# Reading the interface between a minibinder and a DUF424 protein

The target is a DUF424 family protein from the archaeal class Thermoprotei, possibly a single domain of it. Its binding site consists mostly of strands, bordered by loops and helical segments. A 79-residue minibinder pairs its first strand with the target's last and lays two helices against the adjoining surface.

Target sequence: MADLYSLKIIKTESSKTVLVCDAELLGKKFTESKGVLDISEEYYGGEIVEEEAVMTELINADYISLVGERSVNLGVKSGMIHPEAVTRISGIPYAIFVNTLF

Starting binder: EEYRVRFWLIRDRLRIEIDGEEVEVKDPELYRKLEDQFKKIVDMMLGKGEDGEPTEEKLEKLQDEFDDLIKELLDEVFN

All structures here are computed, and every effect on binding is inferred from them rather than measured. Each trial makes one or two swaps in the binder, starting from the running best, and only an improvement is carried forward.

## The helices and the paired strand

Trial 1 swaps D to E at position 67, in the second helix, where the aspartate rests against target F102. The binder is predicted to stick as well as the running best. E67 keeps that contact and adds hydrogen bonds to target S14 and Y63, which may only repay the cost of displacing water.

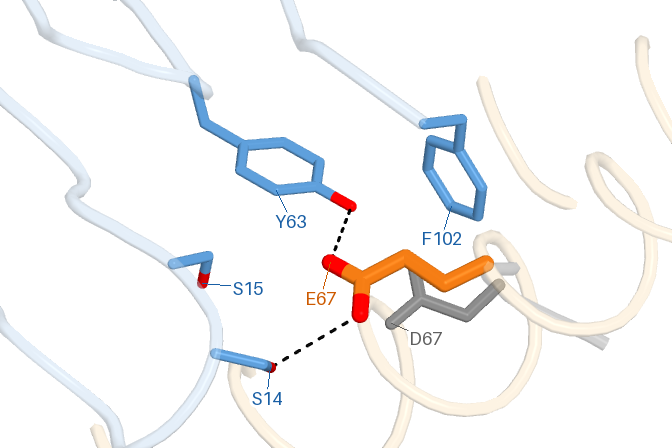
D to E at position 67 beside target S14, S15, Y63 and F102, with the old side chain gray, the new one orange and target residues blue. Only one of the repeated predictions is pictured each time, with dashes for its possible hydrogen bonds; only those that persist from model to model count as bonds in the text.

Trial 2 combines D to E at position 67 with R to S at position 6, where the strand's arginine lies against target F97 and hydrogen-bonds to target N99. This variant is modelled as an equally effective binder. E67 behaves as before, while S6 keeps the hydrogen bond but loses the packing, suggesting that arginine's bulk is dispensable.

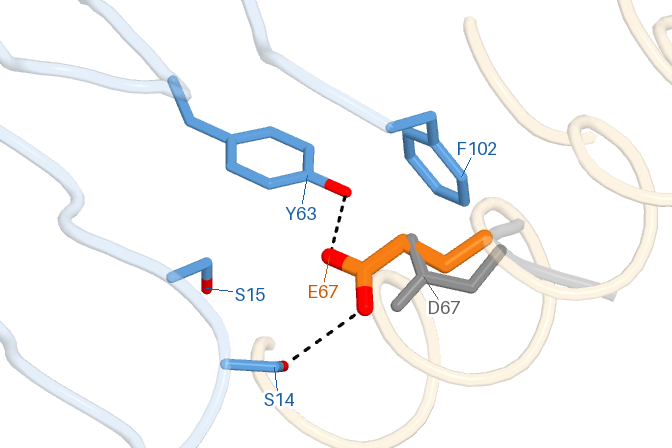
D to E at position 67, with target S14, S15, Y63 and F102.

Trial 3 swaps L to F at position 9 and L to M at position 46. The strand's L9 grazes target E84 and A85, while the first helix's L46 nestles against target L37, Y94 and I96. The computed complex appears as stable as the running best. F9 stays peripheral, and M46 keeps leucine's partners and its backbone bond to target D38, probably because it is similarly sized and nonpolar.

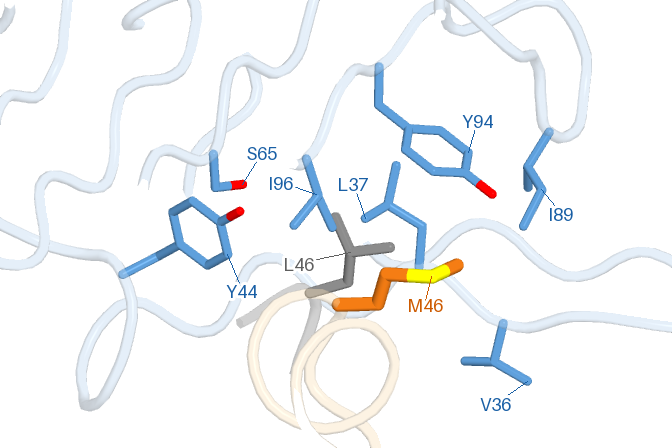
L to M at position 46, with target residues including L37, Y94 and I96.

Trial 4 swaps V to F at position 5, whose backbone pairs with target T100. Predicted binding matches the running best. The pairing survives and the ring reaches target F102, but binder L74 loses touch with that residue, so one contact may simply replace another.

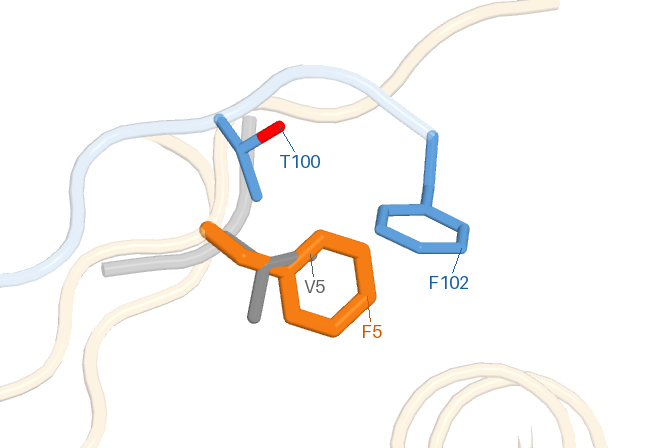
V to F at position 5, with target T100 and F102.

Trial 5 swaps W to N at position 8, where the strand's tryptophan covers target H82, A85 and F97 and hydrogen-bonds to the backbone of target M80. The variant is expected to bind equally well. Asparagine only skims this patch, so the contacts do not explain the tolerance.

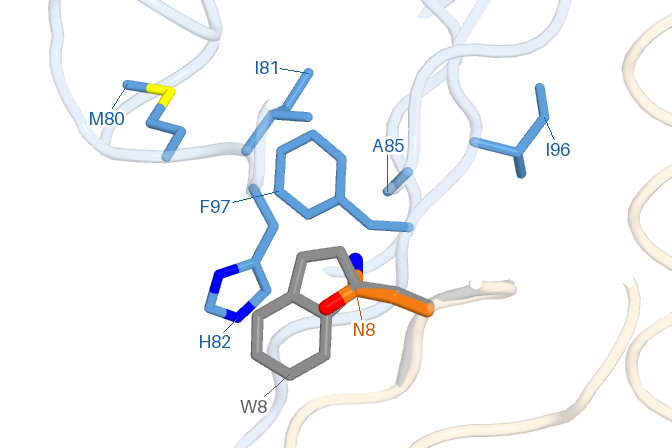
W to N at position 8, with target residues including M80, H82, A85 and F97.

## The helices and their connecting loop

Trial 6 swaps M to E at position 44 and K to R at position 48. In the first helix, M44 hydrogen-bonds through its backbone to target Y43, while the loop's K48 brushes target V36. The modelled complex looks as stable as the running best. R48 bonds to target Y94 and the backbone of target V36, but E44 loses the bond to target Y43. The effects may cancel, or both may be small.

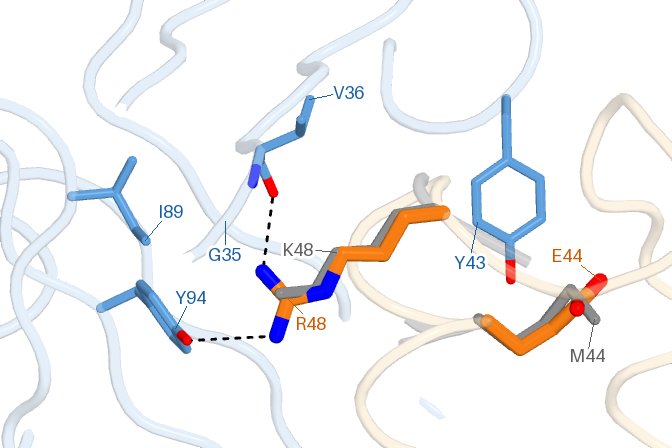
K to R at position 48 and M to E at position 44, with target residues including V36, Y43 and Y94.

Trial 7 swaps K to Q at position 71, where the second helix leans on target F102. The binder is predicted to hold on as well as the running best. Glutamine hardly reaches the ring, but binder D67, I70 and L74 still surround it, which may suffice.

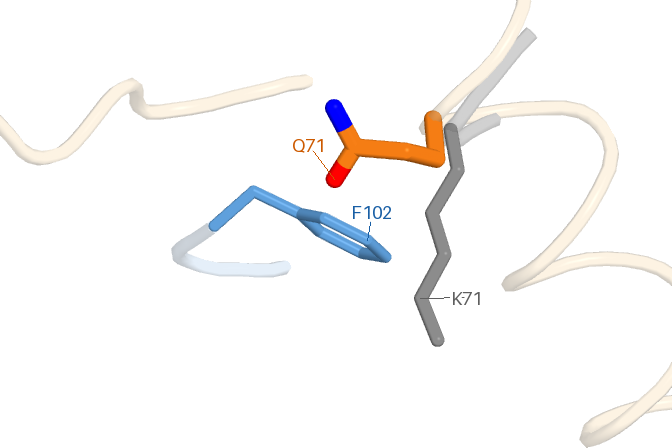
K to Q at position 71, with target F102.

Trial 8 swaps P to Q at position 54, a loop residue resting on target Y43. This variant is a stronger predicted binder and becomes the running best. Q54 retains that contact and hydrogen-bonds to target S40 and the backbone of target D38. Its amide probably helps by engaging polar groups that proline's ring cannot. Contacts also shift elsewhere: binder F38 gains target F97, and binder M45 loses target L19.

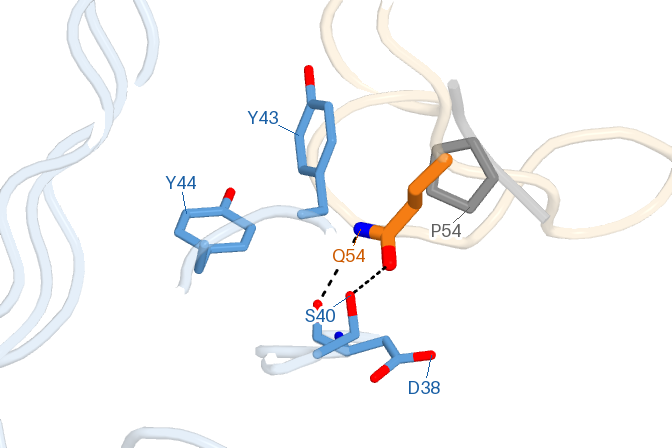
P to Q at position 54, with target D38, S40, Y43 and Y44.

## The strand's side chains and the interface rim

Trial 9, with Q54 now in place, swaps Y to H at position 3, whose backbone pairs with target F102. The computed complex appears as stable as the running best. Histidine preserves the pairing, so this position probably contributes mainly through its backbone.

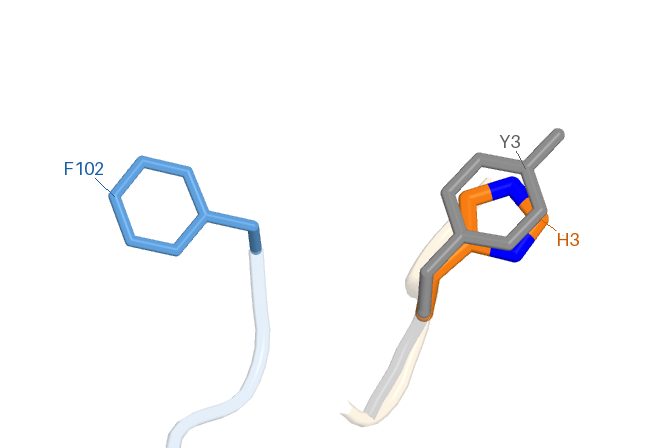
Y to H at position 3, with target F102.

Trial 10 swaps D to E at position 64, in the second helix, only just within reach of target S14. The binder is expected to stick as well as the running best. E64 finds no lasting partner, consistent with a rim position that contributes little.

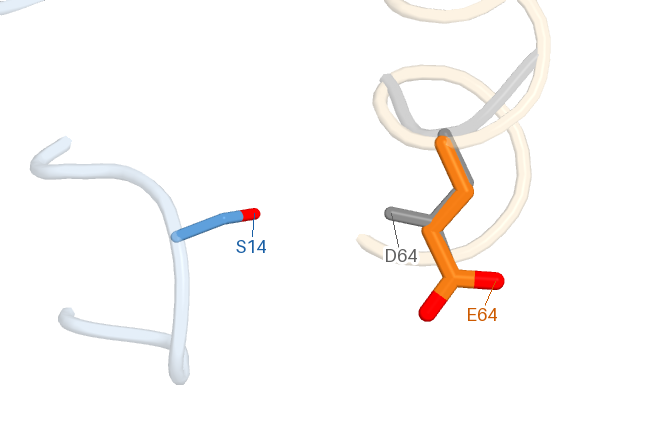
D to E at position 64, with target S14.

Trial 11 swaps W to M at position 8, where tryptophan now meets target I81 as well as its earlier partners. The variant is modelled as equally effective. Methionine keeps target I81 and A85 but gives up target H82, F97 and the bond to M80, again suggesting that tryptophan is not essential.

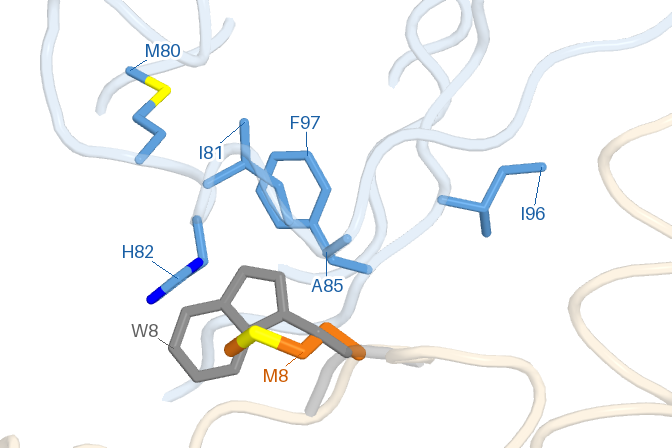
W to M at position 8, with target residues including I81, H82, A85 and F97.

Trial 12 swaps Y to H at position 3, opposite target F102, and W to Y at position 8, over the patch around target I81 and A85. The predicted complex appears more stable, and both swaps join Q54 in the running best. H3 keeps the backbone pairing, Y8 sits against target I81 and A85, and binder R4 regains a hydrogen bond to target N99. Because H3 alone changes little, Y8 probably matters, by itself or together with H3. The contacts do not explain the gain, since methionine meets the same partners without benefit.

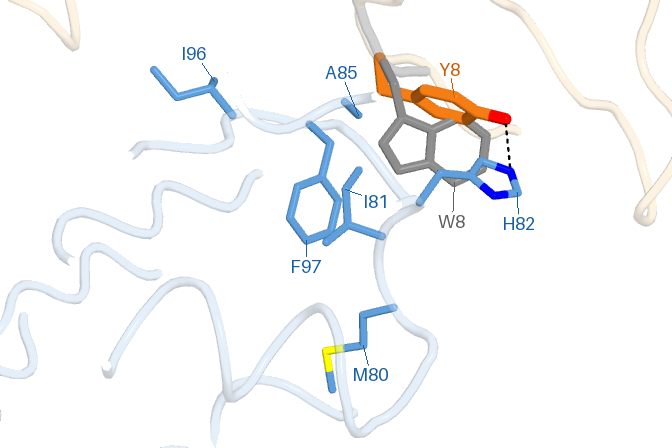
W to Y at position 8, with target residues including I81, H82, A85 and F97.

## The second helix, the loop and the N-terminal end

Trial 13 swaps Q to I at position 63, where the second helix's glutamine hydrogen-bonds to target S15 and T17 and touches target Y63. The binder is predicted to stick as well as the running best. Isoleucine keeps only the contact with target Y63, so the lost bonds may offer little net benefit, or nonpolar burial may compensate.

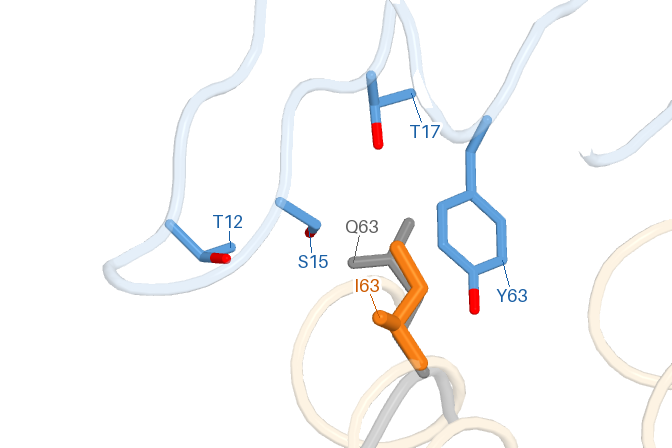
Q to I at position 63, with target T12, S15, T17 and Y63.

Trial 14 swaps E to Q at position 2 and F to L at position 66. Binder E2, just before the strand, touches target L101, and the second helix's F66 meets target Y63. This variant is a weaker predicted binder than the running best. Q2 adds target F102 and L66 still reaches target Y63, but binder K48 and Q54 lose their bonds to the target backbone at K34 and D38. A smaller residue at 66 might let the helices and loop shift, though neither swap is tested alone.

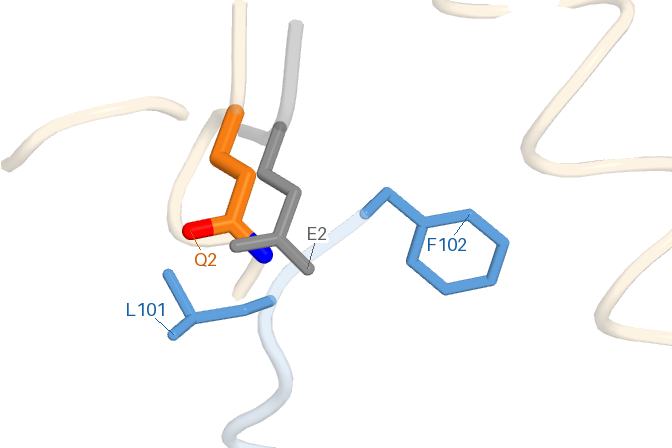
E to Q at position 2, with target L101 and F102.

Trial 15 swaps Q to M at position 54, which bonds to target D38 and S40, and F to A at position 66, beside target Y63. The modelled complex appears less stable than the running best. M54 touches target I10 and Y43 but loses glutamine's hydrogen bonds, and A66 scarcely reaches target Y63. Either swap could be responsible. As in trial 14, binder M44 loses its hold on target Y43 while binder M45 gains contacts around target Y63, hinting at a shared rearrangement.

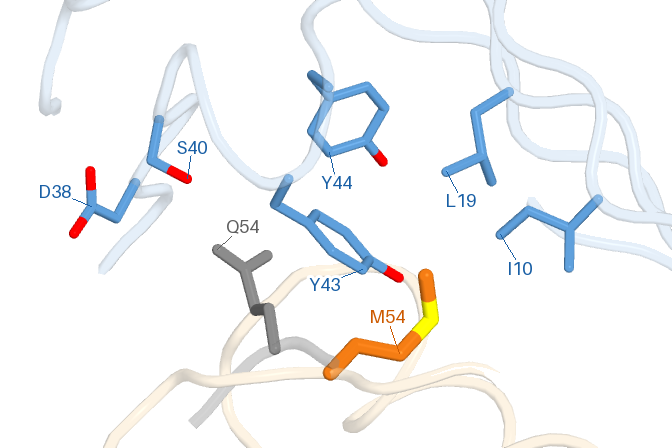
Q to M at position 54, with target residues including I10, D38, S40 and Y43.

Trial 16 revisits V to F at position 5, still paired with target T100. The binder is expected to hold as well as the running best. F5 again reaches target F102, while neighbouring binder R4 loses its contact with target T100, so gains and losses may balance.

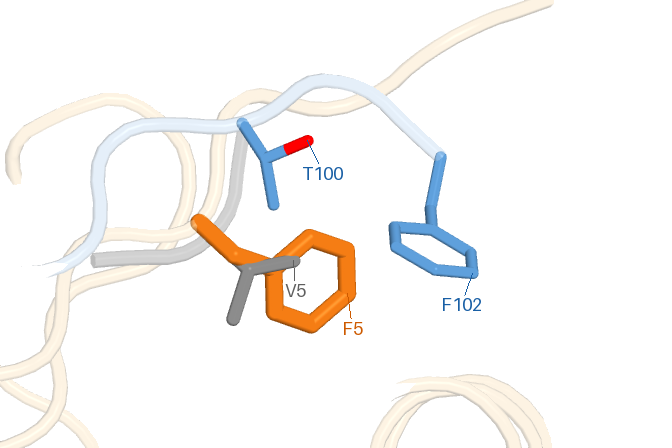
V to F at position 5, with target T100 and F102.

Trial 17 swaps E to F at position 1 and E to L at position 2, where the glutamates graze target F102 and touch target L101, respectively. The variant is computed to be an equally effective binder. F1 remains marginal and L2 trades target L101 for F102. The chain end may be too exposed to bury these greasy side chains usefully.

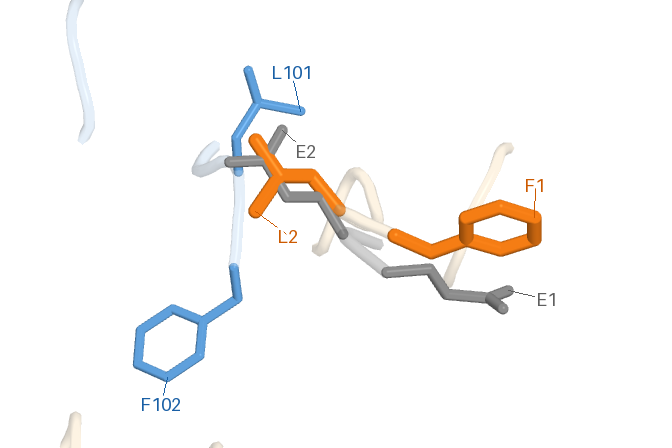
E to L at position 2 and E to F at position 1, with target L101 and F102.

## The whole interface

The best design overall comes from trial 12 and is predicted to bind better than the start. It carries Y to H at position 3, W to Y at position 8 and P to Q at position 54.

Final binder: EEHRVRFYLIRDRLRIEIDGEEVEVKDPELYRKLEDQFKKIVDMMLGKGEDGEQTEEKLEKLQDEFDDLIKELLDEVFN

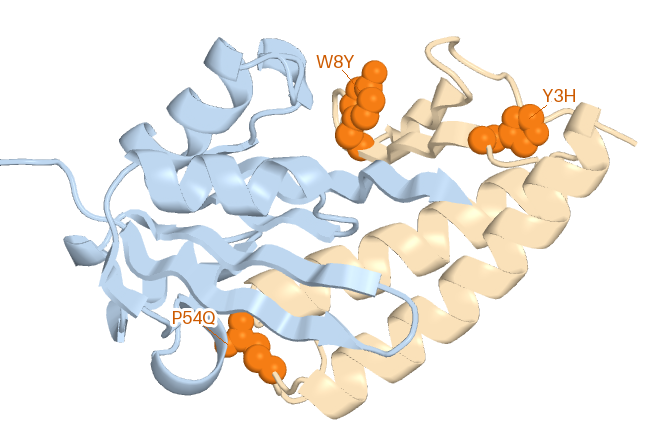
The final complex, with the target pale blue, the binder pale orange and the side chains that differ from the start as orange spheres.

The predictions favor a binder whose backbone at positions 3, 5 and 7 pairs with target F102, T100 and V98, with some freedom of side chain at 3 and 5. Nonpolar binder residues at 38, 41, 42, 45 and 46 cover the surface around target Y63, I96 and V98, and those at 70 and 74 flank target F102. Salt bridges join binder R11 to target E84 and binder E56 to target K8. Most of these side chains are never varied, so their importance is inferred from structure alone.

Among the tested positions, the predictions favor glutamine at 54, whose amide reaches target D38 and S40, and tyrosine at 8 together with histidine at 3. Extra polar contacts at 48 or 67 and greasy residues at the N-terminus bring no evident gain. The changes to avoid are shrinking the aromatic residue at 66 and making 54 nonpolar, with the caution that each fares worse in the predictions alongside another swap and is never tried alone.